A glycine in a surface loop, with no side chain to shield its backbone, marks the site considered here on a DUF3168 domain-containing protein from Bacillota. The binder is a nanobody that meets this loop mainly through its third complementarity-determining region, CDR3. Every structure and outcome below is a prediction, untested by experiment.

Target sequence: MNVRERLIAALAPMGLEVRLQGSIAENEPLPESFLTYFIVDSPDGNSYEDGPLVSYIRIQLVLYSTKMSFLNSLPQQIFVACRNAGFIRDSRGRDLGYEGDHYGWSMNFITTERNF

Starting nanobody: QVQLQESGGGLVQPGGSLRLSCAASGDISSIKQRGWYRQSPGKQRELVATISNDGTTNHVYSVKGRFTISRENAKNAWYLQMNSLKPEDTGVYYCHALKGRIRSSWGQGTQVTVSS

In silico complex, binder last:
């Protein structure tokens, strides 16, 4: 499985809609709670020959909800699910404030992908 | 609202070039970031390149050195110059305008086919 597929599979048990960051249309209805992701390659992995043997992959994950009470438990559940799938926390979660009716909470991760 | 229209897609041989154009109309001042995404057959839509309002560009690793995003403020337009095209670049290319962290406007897409 590639990193995107591994991430989506890890998050599937949460029962939340998972969308690519920036993919939601201007008039599209939003669920009460959902996740967005963004995956950025980082080519600073180790290398022996003609390129890195592994790539470090940074994941930006945001939990959006209309109910701030979901922030008491969902971030920890997401961390556990992602950790069990090989995603390591890159930073503490960050409060993003509201966009429209949804409060945003960001969670960043790093993982590796073998190049061969 | 913001309306986007792509042009410049087509069929090219491997190693060839195409230039995609995106024309924007409507509430242009609401746009926070401009970009291009693509969707290959059987895959999810993925980021290709972005350009910020200050002119800072970002390109995904797979297209660095081959693709260049640019912007023409006077025409409310941005472009994707695609050089050294490969069969794996085949897909539908969408221009994209981010209006916040959640909401975006999309064009209808233009087909790019790279085959011999």
């Amino acid at each position: 499985m590639n990193v995107r597929e591994r991430l989506i599979a890890a998050l599937a048990p949460m029962g939340l809609e998972v969308r690519l960051q920036g993919s939601i249309a201007e008039n599209e209805p939003l669920p009460e709670s959902f996740l967005t992701y963004f995956i950025v390659d980082s080519p600073d992995g180790n290398s022996y020959e003609d390129g890195p043997l592994v790539s470090y992959i940074r994941i930006q994950l945001v939990l959006y909800s209309t109910k701030m009470s979901f922030l008491n438990s969902l971030p920890q559940q997401i961390f556990v699910a992602c950790r069990n799938a090989g995603f390591i926390r890159d930073s503490r979660g960050r409060d993003l404030g509201y966009e429209g009716d949804h409060y945003g909470w960001s969670m960043n991760f790093i993982t590796t992908e073998r190049n061969f | 609202q913001v309306q986007l229209q792509e042009s410049g897609g087509g069929l090219v041989q491997p190693g060839g070039s195409l230039r995609l154009s995106c024309a924007a109309s409507g509430d242009i001042s609401s746009i926070k970031q401009r970009g291009w995404y693509r969707q290959s057959p059987g895959k999810q839509r993925e980021l290709v390149a972005t350009i910020s309002n200050d002119g800072t560009t970002n390109h995904v690793y797979s297209v660095k050195g081959r693709f260049t995003i640019s912007r023409e403020n006077a025409k409310n337009a941005w472009y994707l110059q695609m050089n050294s095209l490969k069969p794996e670049d085949t897909g539908v290319y969408y221009c994209h305008a981010l209006k916040g962290r959640i909401r975006s406007s999309w064009g209808q897409g233009t087909q790019v086919t790279v085959s011999s």

Numbering is sequential along each chain, not by an antibody scheme. Each design is made from the baseline, the best so far, and compared with it. Swapped residues always belong to the binder.

## Design 1: position 58

Leucine goes in place of Asn58, a CDR2 residue with no lasting target contact. The modelled interface is essentially unchanged, so the baseline stands. Leucine finds no steady partner either.

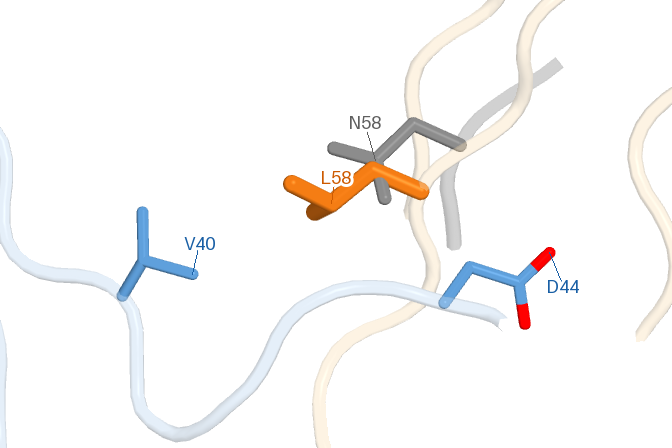
Leucine (new side chain, orange) in place of Asn58 (old, gray), with target Val40 and Asp44 (blue). Dashes in these pictures mark polar contacts in a single prediction; the text follows the consensus of the predictions, so the two can differ.

## Design 2: position 99

This design has leucine in place of Lys99, which rests against target Glu26 and forms a salt bridge with it. The modelled interface holds level, and the swap is not kept. Leucine still touches Glu26, suggesting that the charge pair is dispensable.

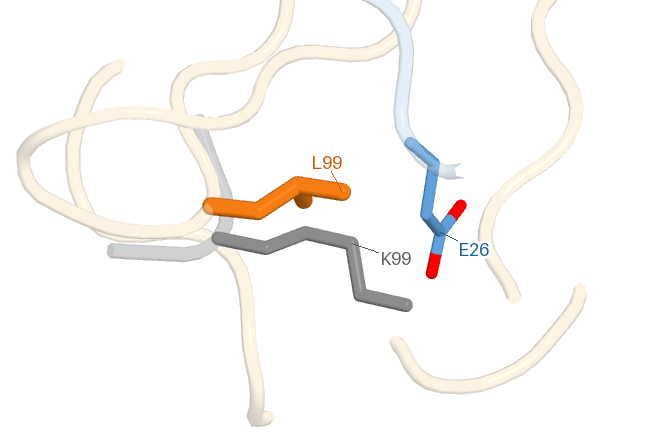
Leucine in place of Lys99, with target Glu26.

## Design 3: positions 101, 102 and 104

Isoleucine goes in place of Arg101, methionine in place of Ile102 and leucine in place of Ser104. Arg101 pairs with target Glu99, Ile102 nestles among target Ile24, Leu30, Phe34 and Tyr64, and Ser104 hydrogen-bonds to the loop glycine, Gly22.

The modelled interface deteriorates sharply. No reliable pose emerges, and the blame cannot be divided among the swaps.

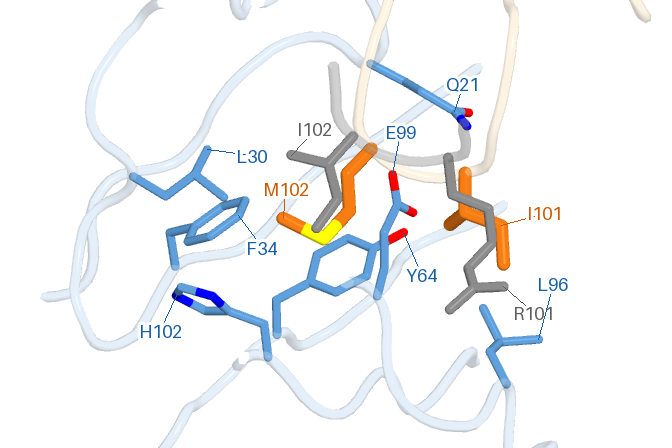
Isoleucine at 101 and methionine at 102, with target Leu30, Phe34, Tyr64 and Glu99.

## Design 4: positions 100, 103 and 104

Here arginine stands in place of Gly100, tryptophan in place of Arg103 and aspartate in place of Ser104. Gly100 grazes target Glu99, while Arg103 and Ser104 hydrogen-bond to the target loop's backbone.

The modelled interface deteriorates, leaving the pose uncertain. Losing arginine's hydrogen-bond donors or bringing an acid near target Glu26 could contribute.

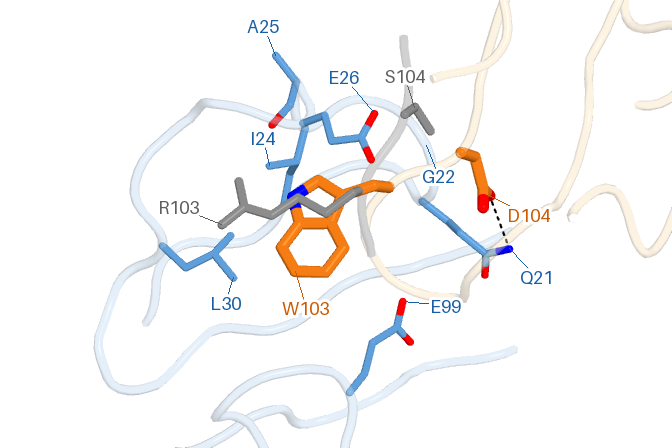
Tryptophan at 103 and aspartate at 104, with target Gly22, Ala25, Glu26 and Leu30.

## Design 5: position 100

Arginine in place of Gly100, beside target Glu99, now appears alone. Little changes in the modelled interface, and glycine stays. The arginine lies against Glu99, but binder Arg101 loses its salt bridge there, perhaps an even trade. The setback in design 4 therefore probably involves its other swaps.

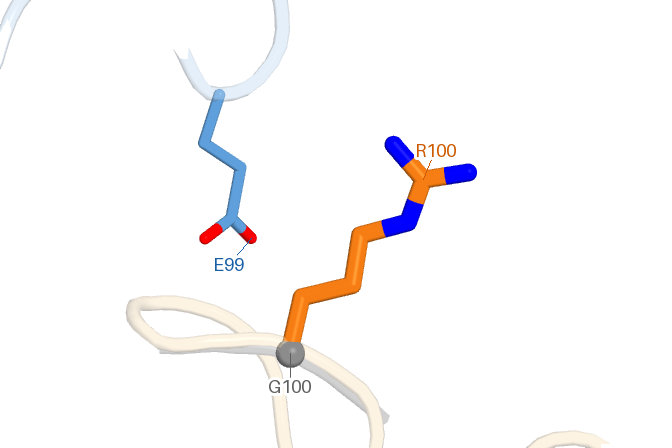
Arginine in place of Gly100, with target Glu99.

## Design 6: position 104

Tyrosine goes in place of Ser104, which bonds to the backbone of target Gly22, Ile24 and Glu26. The modelled interface deteriorates. The binder cannot be placed with confidence, plausibly because a ring needs more room than these closely paired backbones allow.

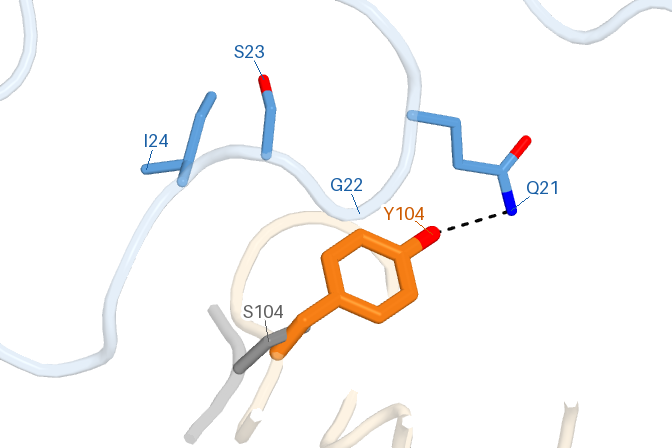
Tyrosine in place of Ser104, with target Gln21 through Ile24.

## Design 7: position 102

The swap is asparagine in place of Ile102, the occupant of the hydrophobic patch around target Phe34 and Tyr64. The modelled interface deteriorates, and no dependable pose remains. A polar amide would shed water to enter this patch, probably with little compensation.

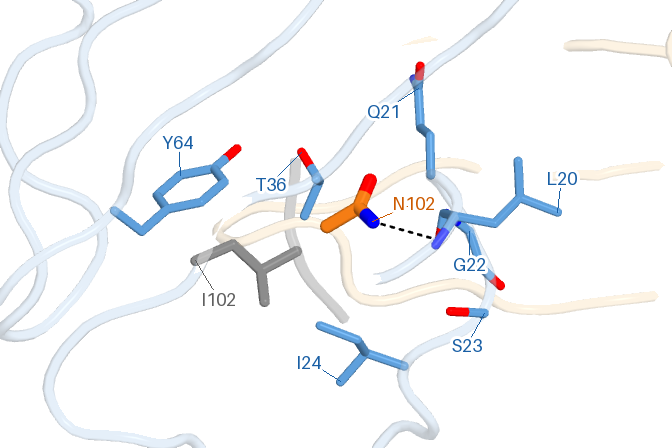
Asparagine in place of Ile102, with target Gly22, Ile24, Thr36 and Tyr64.

## Design 8: position 105

Threonine stands in place of Ser105, a hydrogen-bond partner of target Glu26. The modelled interface neither improves nor deteriorates, so serine remains. Threonine also carries a hydroxyl and makes the same bond.

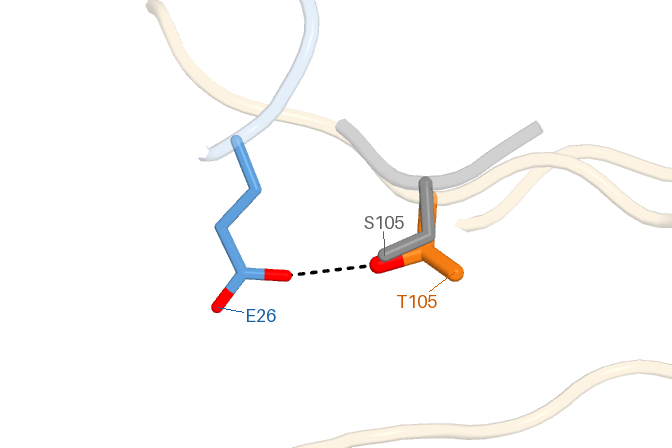
Threonine in place of Ser105, with target Glu26.

## Design 9: positions 58, 98 and 99

This design combines leucine in place of Asn58, methionine in place of Leu98 and leucine in place of Lys99. Asn58 has no steady partner, Leu98 brushes target Gly22, and Lys99 pairs with target Glu26.

The modelled interface improves, and all three swaps enter the baseline. Leu99 touches Glu26 while the others make no lasting contact, which leaves the gain unexplained. Each leucine is neutral alone, but methionine is not tested separately, so credit belongs to the combination.

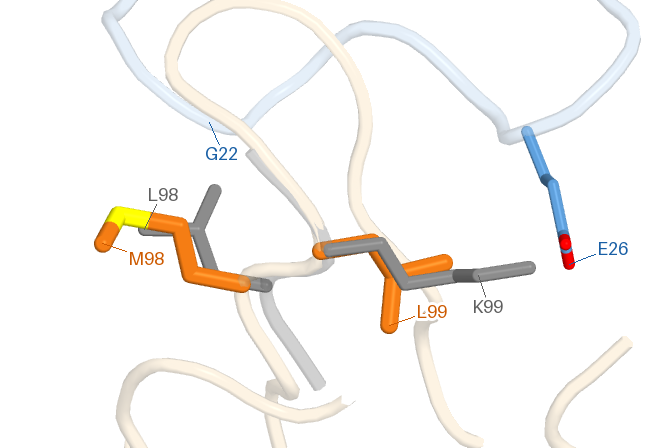
Methionine at 98 and leucine at 99, with target Gly22 and Glu26.

## Design 10: position 104

Glycine goes in place of Ser104, whose side chain presses against target Gly22 and hydrogen-bonds to it. The modelled interface improves greatly, making this the baseline.

Gly104 bonds backbone to backbone with target Gly22 and Ile24. Binder Arg101 and Ile102 gain similar bonds to target Gly22 and Ser23, respectively. Removing the side chain apparently lets the main chains pair more closely, outweighing the lost hydroxyl.

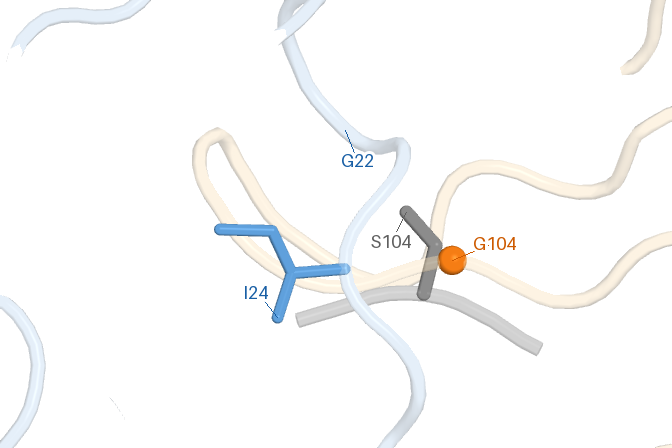
Glycine in place of Ser104, with target Gly22 and Ile24.

## Design 11: positions 57, 101 and 102

The swaps are valine in place of Thr57, serine in place of Arg101 and valine in place of Ile102. Thr57 has no stable contact, Arg101 reaches target Tyr64, Leu96 and Glu99, and Ile102 covers the hydrophobic patch.

The modelled interface deteriorates. Val57 stays unengaged, Ser101 bonds only to Glu99, and Val102 keeps target Phe34 and Tyr64 but loses packing against Ile24 and Leu30. The shorter CDR3 side chains probably cover too little surface, though neither is isolated.

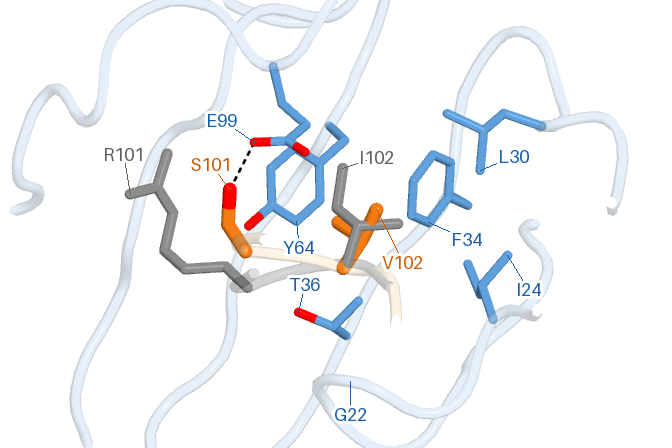
Serine at 101 and valine at 102, with target Ile24, Leu30, Phe34, Tyr64 and Glu99.

## Design 12: positions 57, 102 and 103

Arginine goes in place of the unengaged Thr57, and histidine in place of both Ile102, in the patch, and Arg103, which bonds to the backbone of target Ala25 and Glu28.

The modelled interface deteriorates severely, with no trustworthy pose. Histidine may supply neither isoleucine's nonpolar fit nor arginine's reach, although the three effects cannot be separated.

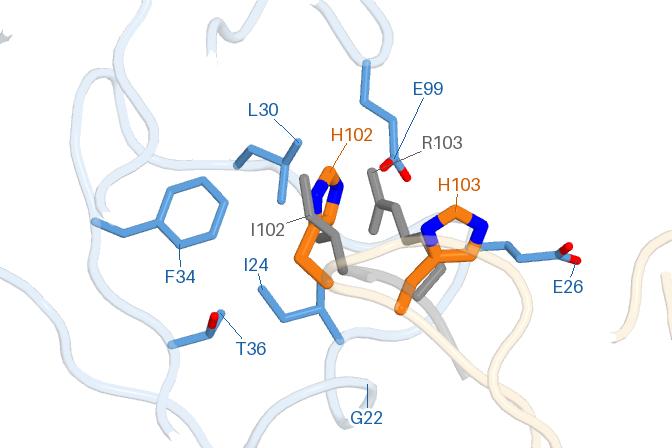
Histidines at 102 and 103, with target Ile24, Glu26, Leu30 and Phe34.

## Design 13: position 104

With tryptophan in place of Gly104, the backbone partner of target Gly22 and Ile24, the modelled interface deteriorates greatly. The indole lies against target Gln21 and Gly22, but the pose shifts, this position's backbone bonds vanish, and binder His96 releases Gly22. Bulk seems to wedge the chains apart.

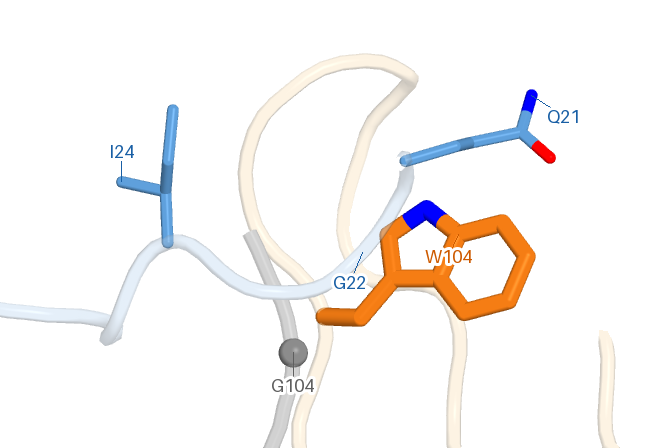
Tryptophan in place of Gly104, with target Gln21, Gly22 and Ile24.

## Design 14: position 96

Tyrosine stands in place of His96, which hydrogen-bonds to the backbone of target Gly22. A large deterioration of the modelled interface follows. Tyrosine still bonds to Gly22 and now presses against it, while binder Ile102 loses its bond to target Glu99. The larger ring may crowd the loop, but the contacts hardly explain so great a loss.

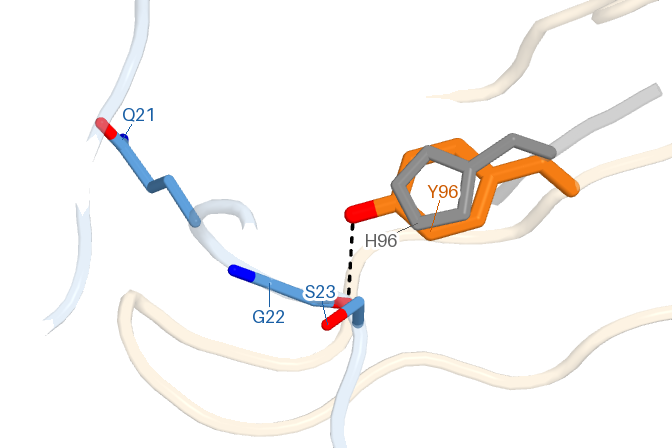
Tyrosine in place of His96, with target Gln21, Gly22 and Ser23.

## Design 15: positions 58, 99 and 104

This design has tyrosine in place of Leu58, valine in place of Leu99 and asparagine in place of Gly104. In the baseline, the leucines touch target Val40 and Glu26, respectively, and glycine pairs with the loop.

The modelled interface deteriorates steeply. Tyr58 and Val99 only skim the target, and Asn104 reaches Gly22 through its side chain instead of its backbone. Disrupted pairing would fit the other results at 104, though lost packing may contribute.

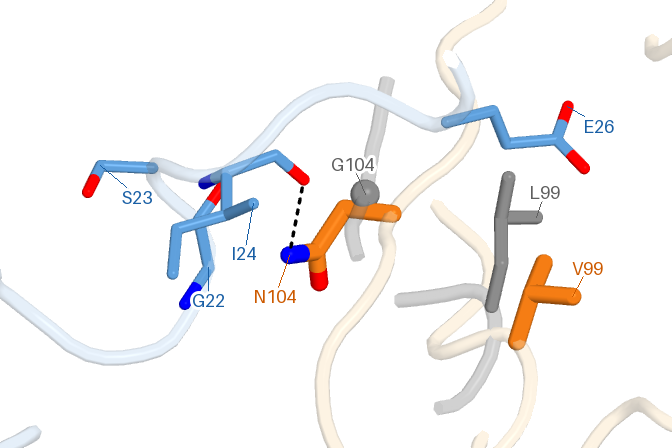
Valine at 99 and asparagine at 104, with target Gly22, Ile24 and Glu26.

## Design 16: position 100

Serine goes in place of Gly100, which lightly brushes target Gly22 and Glu99. The modelled interface improves, and serine joins the baseline.

Ser100 hydrogen-bonds to Glu99, while binder Arg101 and Ile102 give up their bonds to it, including the salt bridge. Since arginine here brings no gain on an earlier baseline, a short hydroxyl side chain may be better placed to meet this carboxylate.

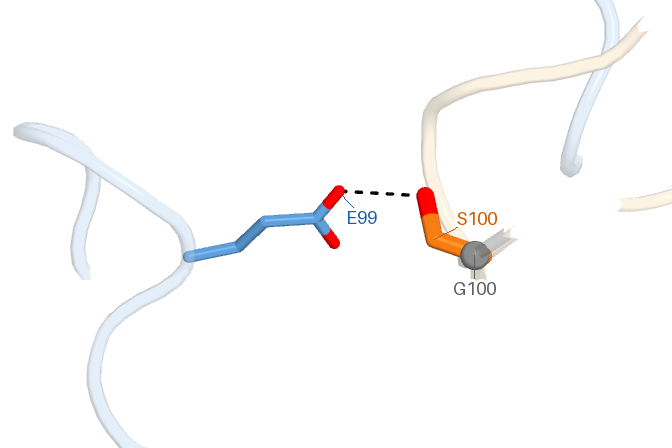
Serine in place of Gly100, with target Glu99.

## Design 17: position 96

The swap is phenylalanine in place of His96, a hydrogen-bond partner of target Gly22. The modelled interface deteriorates greatly. Phenylalanine rests against target Gly22 and Ser23 but cannot make the bond. Because tyrosine makes it and also fares poorly, histidine's compact shape probably matters alongside its polarity.

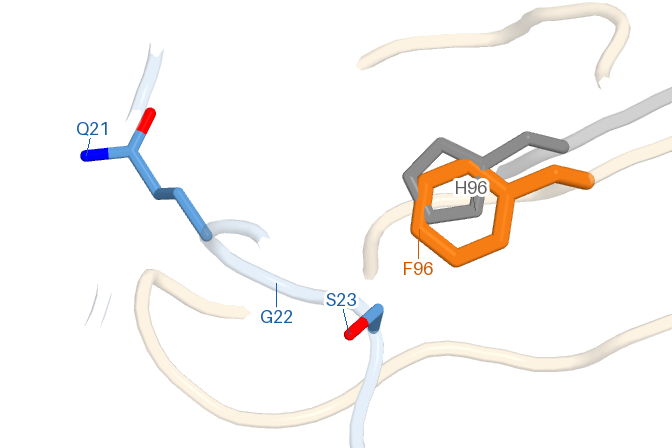
Phenylalanine in place of His96, with target Gln21, Gly22 and Ser23.

## What the target asks of a binder

Design 16 is the best overall. It carries Leu58, Met98, Leu99, Ser100 and Gly104, and its confidently modelled interface is greatly improved over the start.

Final sequence: QVQLQESGGGLVQPGGSLRLSCAASGDISSIKQRGWYRQSPGKQRELVATISNDGTTLHVYSVKGRFTISRENAKNAWYLQMNSLKPEDTGVYYCHAMLSRIRGSWGQGTQVTVSS

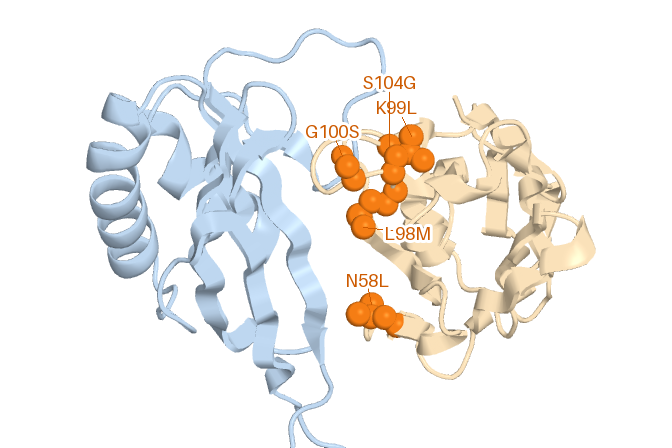
The final complex, with the target pale blue, the binder pale orange and the changed side chains as orange spheres.

The predictions favor a CDR3 whose backbone pairs with target Gly22 through Ile24, with glycine at binder position 104 and histidine at 96. They favor Ile102 in the hydrophobic patch, Ser100 beside target Glu99 and, on evidence from combined swaps only, arginines at 101 and 103. Leu58, Met98 and Leu99 help as a group and end up against target Val40, Gln21 and Glu26. Framework residues Tyr37, Leu47 and Trp106 add contact with target Leu20, Phe38 and Ser23.

The same predictions argue against a side chain at 104, a larger ring at 96 and a polar residue at 102. At this site, close backbone fit appears to count for more than added bulk or salt bridges.